Client: The target is a Barstar family protein from Bacteroidota: MDSQIDIAFQALAGGPITMYHDIRILENDLVWYKENNYKVYDFDTTNWTIGQAHSELKKKMGFPHYYGNNLNAFNDCLGDTFTKEMKGQVIVFRHFDKFSKSEKDFCLGLLDIIADVSRSWLLDGERLIGIIQSDDPYISYDKVGGNKPYWNRQEWLDSNRIKK

The starting minibinder is: MEVKVVGNEVHLKFTSEIDRVTYYVAYNLDTGRAFALPKEPDDFPYELIQSSLEAELDEEKNTLTVTIRKKLKDKKGNIVYITIIVTVKLN

The two are predicted to dock like this:
Amino acid sequence: MDSQIDIAFQALAGGPITMYHDIRILENDLVWYKENNYKVYDFDTTNWTIGQAHSELKKKMGFPHYYGNNLNAFNDCLGDTFTKEMKGQVIVFRHFDKFSKSEKDFCLGLLDIIADVSRSWLLDGERLIGIIQSDDPYISYDKVGGNKPYWNRQEWLDSNRIKK
Amino acid sequence: MEVKVVGNEVHLKFTSEIDRVTYYVAYNLDTGRAFALPKEPDDFPYELIQSSLEAELDEEKNTLTVTIRKKLKDKKGNIVYITIIVTVKLN
């Protein structure tokens, strides 16, 4: 039938959270997701505070007006975005390294929720993928949802990363 | 163990007694490809160095066998290899 590469399958084979550095690599993959029936929620986190994070999540993901601006509320509302109308969903946090260094516990909790929901949805055949884009090519994160996030395999073909 | 068939995929959830990791596995019936999303317990005593997953459908028996192999490093720096094999009947 189809010889097209399933980028979502490749991403999930590495875990529910995938890391990117090179914006161009990320943009190319996001085109694939949009063309393949994935809902993409794309966030620029450059100037985020925790309050702004909740405000933007609520706005872009369509959370109800009673969204409580906390991680438990995020967990509940994210779970409610489940739909069989799409092949899956992708949540992108661009420039996440600065925000995650300043608000480490919040960001790890945010990613932990995404990873747990991703596993829950997978059992029902729906895909949820979290994406972190980091301007720091050497940043690392602790385990989230039992897995350590790692770099998209395309990032290892960039000679600038390999030399360090 | 939980097993669901959704469209052209088989989905499994199981916890291995060998490493105490919970695995969420997807197997594509059309392509024969699979992946696993492991969830390690909070007190997991190993560093994961390398892992692989193989999946084989036996159409005559209607069984799916998933094999997970891991290269782990313990707290003393010793290398530990484990193999996890799960067979599930699809009917």

Consultant: Every structure and outcome here is a computed prediction, not a measurement.

Client: The first design makes P38E in the binder's fourth strand, where the proline rests against target N147. Is that predicted to favour binding or disfavour it?

Consultant: It disfavours it. No reliable placement on the target emerges, so contacts can't explain why. The starting binder remains the reference, the best design so far, on which each new one is built.

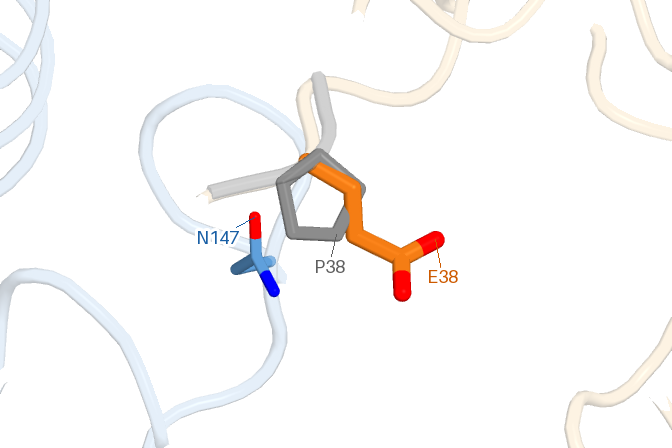
P38E is overlaid on the reference pose near target N147, with the old side chain gray, the new one orange and the target blue. In every panel, a dashed line is a polar contact in that particular model; the discussion ignores those that don't recur across predictions.

Client: Binder Y24, in strand three, lies against target R119. If Y24Q were made, would predicted binding suffer?

Consultant: Yes, it would. The binding arrangement becomes uncertain. Perhaps glutamine can't replace the broad ring that tyrosine offers the arginine.

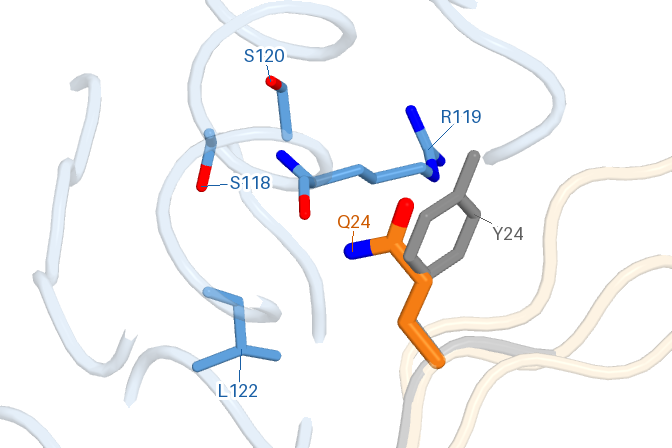
Y24Q is overlaid on the reference pose beside target S118, R119, S120 and L122.

Client: In binder strand four, L37 touches target L12, G15, R119 and L122, while K39 forms a salt bridge with target D116 and touches R119 and G145. Does L37Q+K39N make the modelled association less stable?

Consultant: Yes, it becomes less stable, with no dependable pose. Putting an amide among leucines and removing a charge pair could each hurt, but their effects can't be separated here.

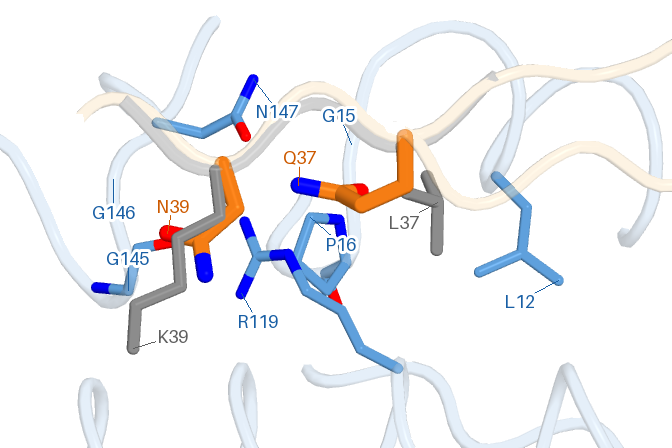
L37Q+K39N is overlaid on the reference pose near target L12, G15, R119 and G145.

Client: Does L37F, at that same largely hydrophobic patch, favour or disfavour predicted binding?

Consultant: It disfavours it, and the binder's position is uncertain. Phenylalanine is still hydrophobic, so its bulk or flat shape may be the problem.

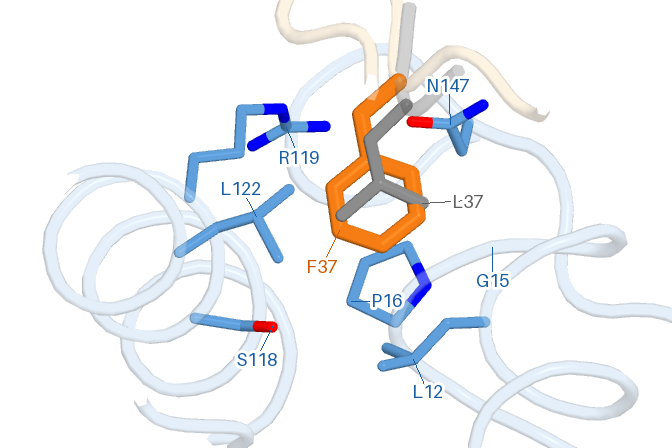
L37F is shown among target L12, G15, R119 and L122.

Client: If L37V were made there instead, would modelled binding suffer?

Consultant: Yes, it would suffer, again without a trustworthy pose. Valine is shorter and branches nearer the backbone. With larger and smaller replacements both losing, the patch seems to suit leucine's particular shape.

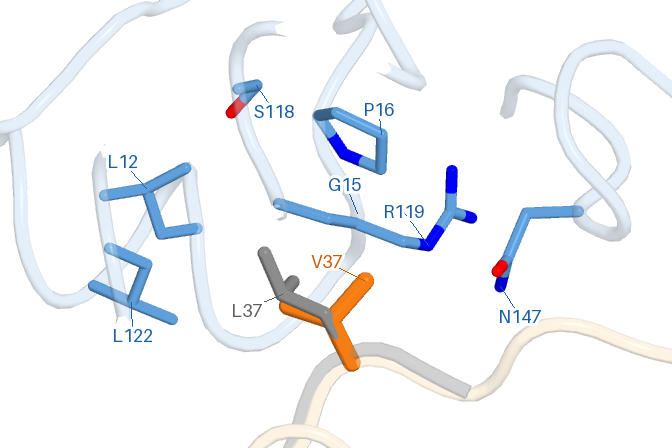
L37V is overlaid on the reference pose among target L12, G15, R119 and L122.

Client: Binder H11, in strand two, hydrogen-bonds to the backbone of target L122 and touches L122, L123 and G125. Binder R33, in strand four, meets target F9. Does H11N+R33E make the predicted association less stable?

Consultant: No, it becomes far more stable. N11 hydrogen-bonds to the backbones of both target L122 and L123, though it leaves G125, and E33 still meets F9. The compact amide may suit those exposed backbone groups, but neither swap appears alone, so neither can take the credit. This design becomes the reference.

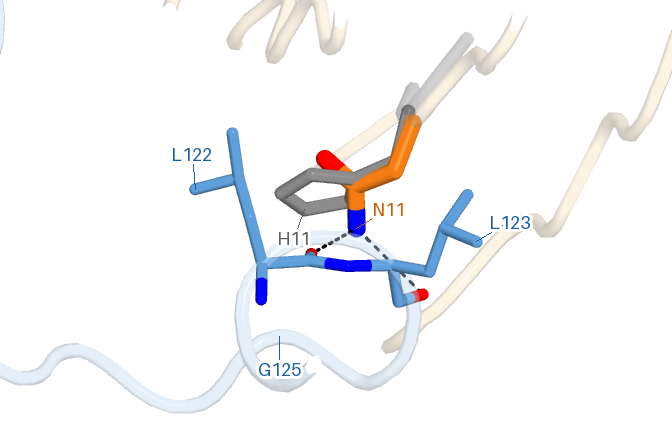
H11N is shown beside target L122, L123 and G125.

Client: Binder K13, in strand two, leans on target L123, and binder P38 now only grazes target R119 and G145 to N147. Does K13F+P38Y favour or disfavour computed binding?

Consultant: It strongly disfavours it. F13 still meets L123, and Y38 grazes the same residues as proline did. The rings find no new partners, but the contacts don't explain so large a loss.

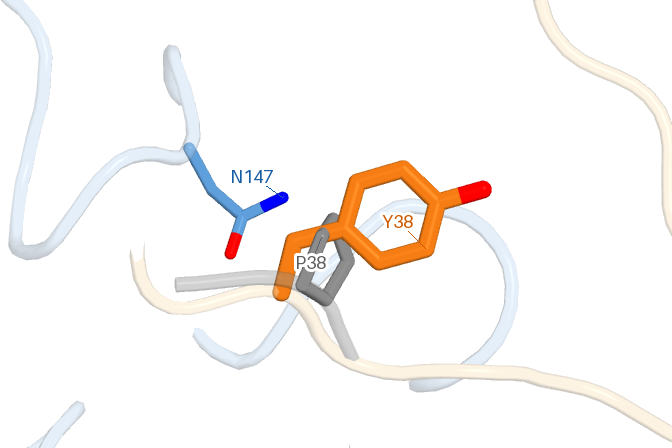
P38Y is shown near target N147.

Client: Binder A26, in strand three, touches target L122, and binder E33 touches target F9. With A26R+E33N, would predicted binding suffer?

Consultant: Yes, badly, and no convincing complex forms. A long, charged arginine may not fit where alanine's methyl meets a leucine, though E33N could contribute too.

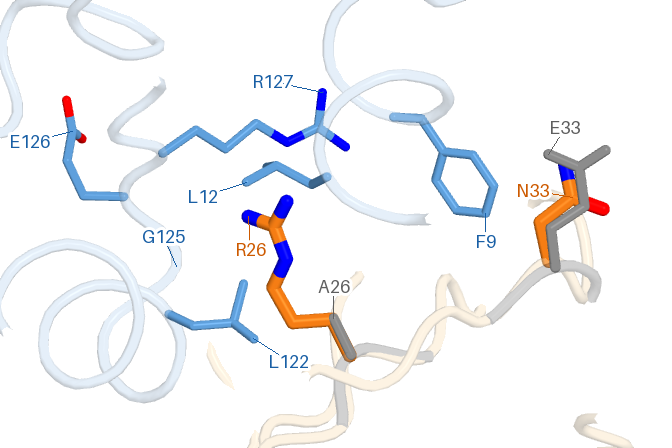
A26R+E33N is overlaid on the reference pose near target F9, L12, L122 and R127.

Client: Binder Y24 still lies against target R119. Does Y24E make the modelled association less stable?

Consultant: Yes, much less stable. E24 touches R119 without forming a salt bridge, while binder K13 loses target L123 and binder E40 no longer nestles against target G146. As with glutamine, the missing ring is the likely cost, and an opposite charge doesn't make up for it.

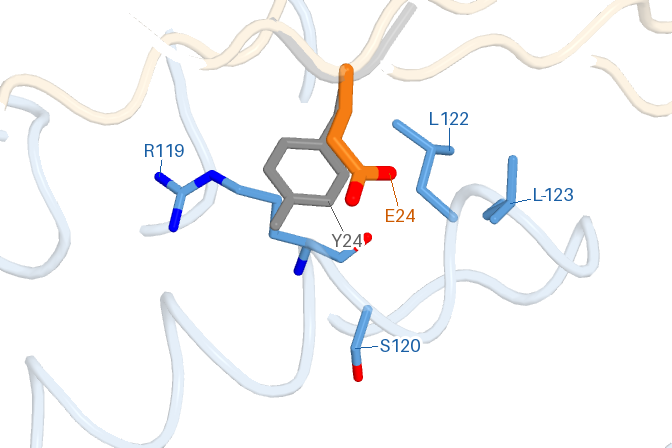
Y24E is shown beside target R119, S120, L122 and L123.

Client: Binder K39 pairs with target D116 and, like binder Y24, touches target R119, despite their shared positive charge. Does Y24Q+K39P favour or disfavour predicted binding?

Consultant: It disfavours it heavily, leaving the pose unresolved. Y24Q already loses alone in the starting binder. Proline may add to the damage, since it can't form the salt bridge and lacks the backbone NH used in strand pairing.

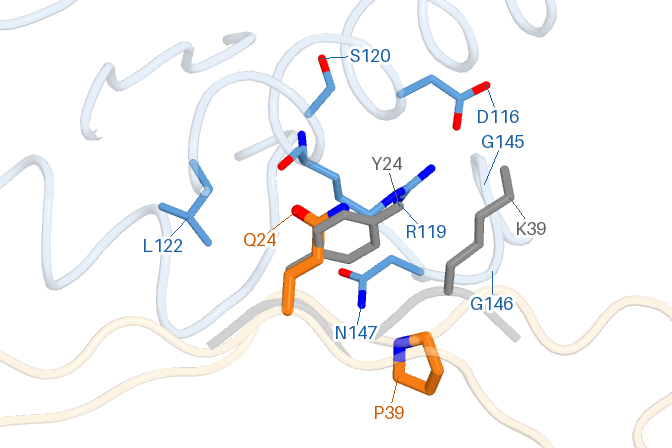
Y24Q+K39P is overlaid on the reference pose near target D116, R119, L122 and G145.

Client: Binder P38 only brushes target R119 and the loop around N147. If P38T were made, would computed binding suffer?

Consultant: No, it would hold steady. T38 gains a hydrogen bond to N147, but such a bond may merely replace one to water. The reference keeps proline.

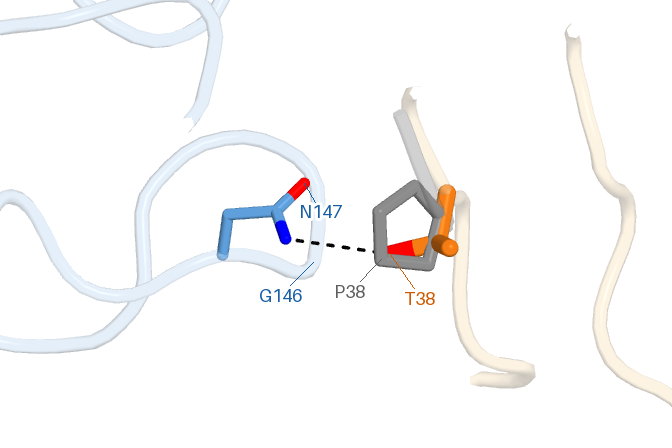
P38T is shown beside target G146 and N147.

Client: Binder F35, in strand four, sits against target F9, L12, A13 and L122. Does F35V make the predicted association less stable?

Consultant: No, it becomes more stable. V35 keeps the same partners. Valine suits strands, and its smaller size may let the sheet settle more comfortably against the target's helices. F35V joins the reference.

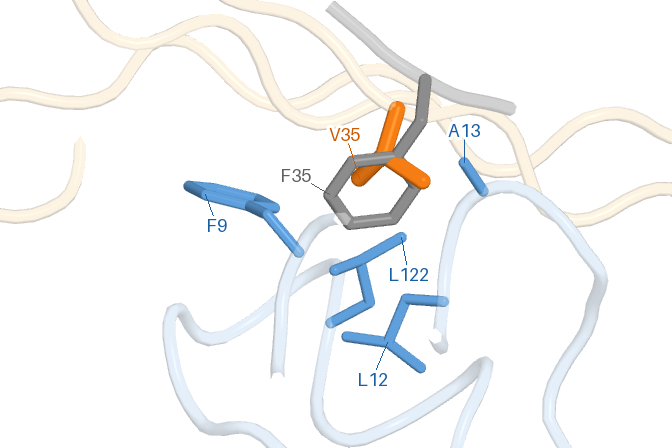
F35V is shown among target F9, L12, A13 and L122.

Client: Binder N11 hydrogen-bonds to the target backbone at L122 and L123. Does N11Q favour or disfavour modelled binding?

Consultant: It disfavours it sharply, and the binder can't be placed reliably. Glutamine carries the same amide one carbon farther out, so reach probably matters. That also fits the larger histidine bonding only to L122.

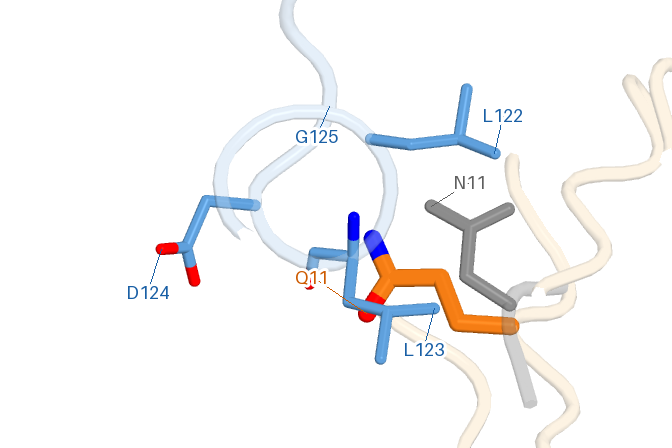
N11Q is shown beside target L122, L123, D124 and G125.

Client: Binder K39 still pairs with target D116, close to R119. Would predicted binding suffer with K39M?

Consultant: Yes, it would. M39 keeps the R119 contact but loses the salt bridge. Since methionine is similarly long, this suggests the attraction to D116 outweighs any repulsion from R119.

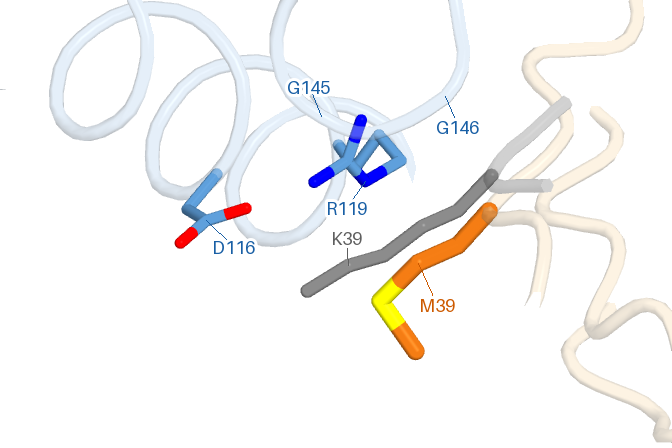
K39M is shown near target D116, R119, G145 and G146.

Client: In the current reference, binder P38 rests on target N147. Does P38E make this modelled association less stable?

Consultant: No, it becomes more stable. E38 makes a backbone hydrogen bond with N147, and replacing proline may free the strand to meet that loop. The same swap loses in the starting binder, so its benefit apparently depends on one or more of the swaps adopted since. P38E enters the reference.

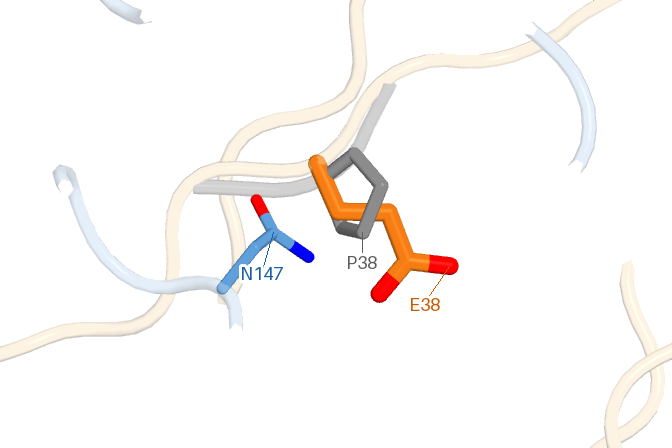
P38E is shown beside target N147.

Client: Binder T31, in a loop, and L48, in strand five, have no lasting target contact. Does T31L+L48D favour or disfavour predicted binding?

Consultant: Neither, it seems. L31 reaches target F9, and D48 pairs with target K143. Elsewhere, binder E9 pairs with target R127, binder N28 meets F9, and binder E38 bonds backbone to backbone with target G146. But binder E33, V35 and K39 lose their links to target F9, L122 and D116, respectively. Gains and losses may cancel, and the reference stays.

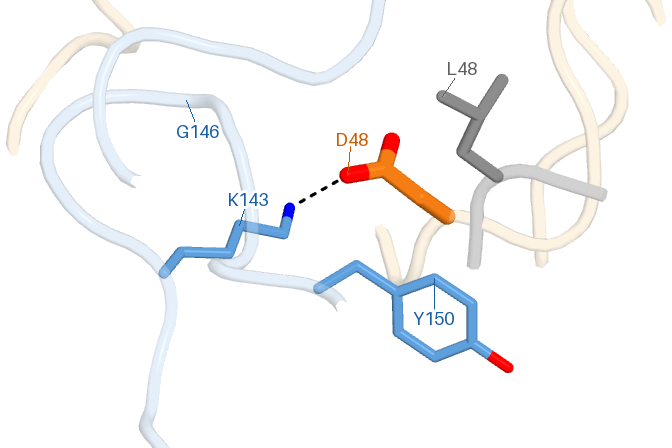
L48D is shown near target K143, G146 and Y150.

Client: Binder K61 sits in a loop with no consistent target partner. If K61T were made, would computed binding suffer?

Consultant: No, it would hold steady. T61 finds no partner either, which probably explains why. The swap isn't kept.

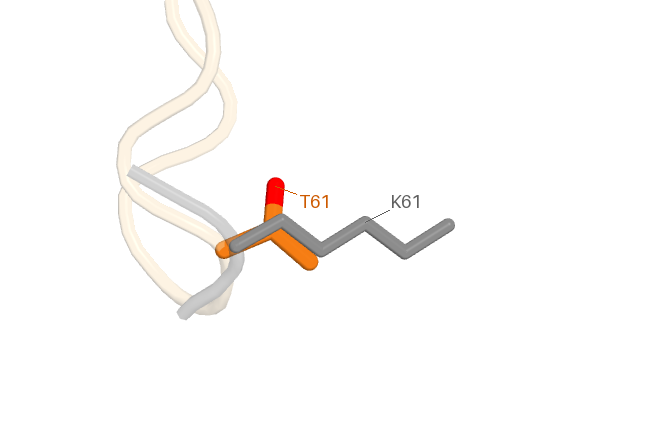
K61T is shown with no target residue close enough to draw.

Client: Binder I85, in strand seven, also lacks a regular target contact. Does I85T make the predicted association less stable?

Consultant: No, stability is about the same, probably because T85 also stays out of the interface. The reference is unchanged.

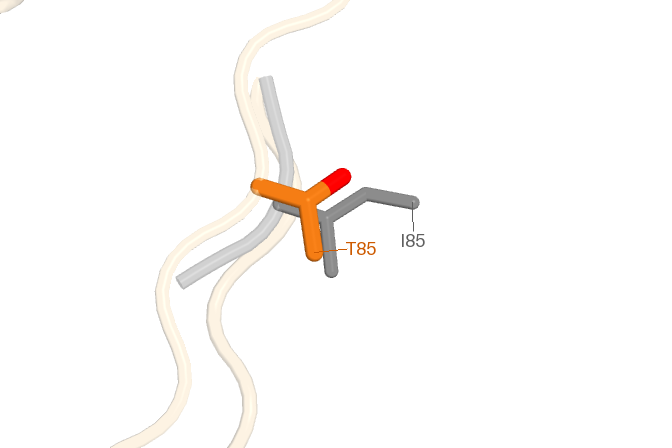
I85T is shown with no target residue nearby.

Client: Which design is best overall?

Consultant: The one carrying H11N+R33E+F35V+P38E, which has a confidently modelled interface and is predicted to bind far better than the start: MEVKVVGNEVNLKFTSEIDRVTYYVAYNLDTGEAVALEKEPDDFPYELIQSSLEAELDEEKNTLTVTIRKKLKDKKGNIVYITIIVTVKLN

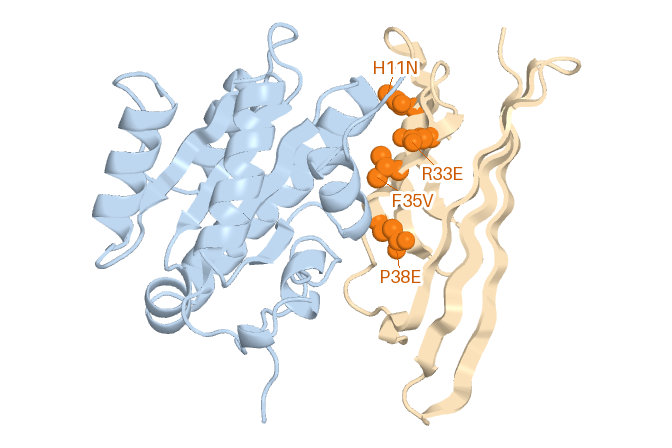
The final complex shows the target in pale blue and the binder in pale orange, with side chains changed from the start as orange spheres.

Client: So what does this target want from a binder?

Consultant: The predictions favour closely sized hydrophobic side chains against target F9, L12, A13 and L122: valine at binder position 35, leucine at 37 and probably a small residue at 26. They favour asparagine at binder 11 for the target backbone at L122 and L123, tyrosine at binder 24 against target R119, and lysine at binder 39 for target D116.

Along the target's K143 to N147 loop, binder E40 supplies a salt bridge and a backbone bond, and glutamate at binder 38 helps once the other swaps are present. Binder E33 belongs to the best design, though its own contribution is unknown.

They argue against resizing binder L37, lengthening N11, trading Y24's ring for glutamine or glutamate, or removing K39's charge. Extra contacts at the rim need not help, especially when existing ones are lost.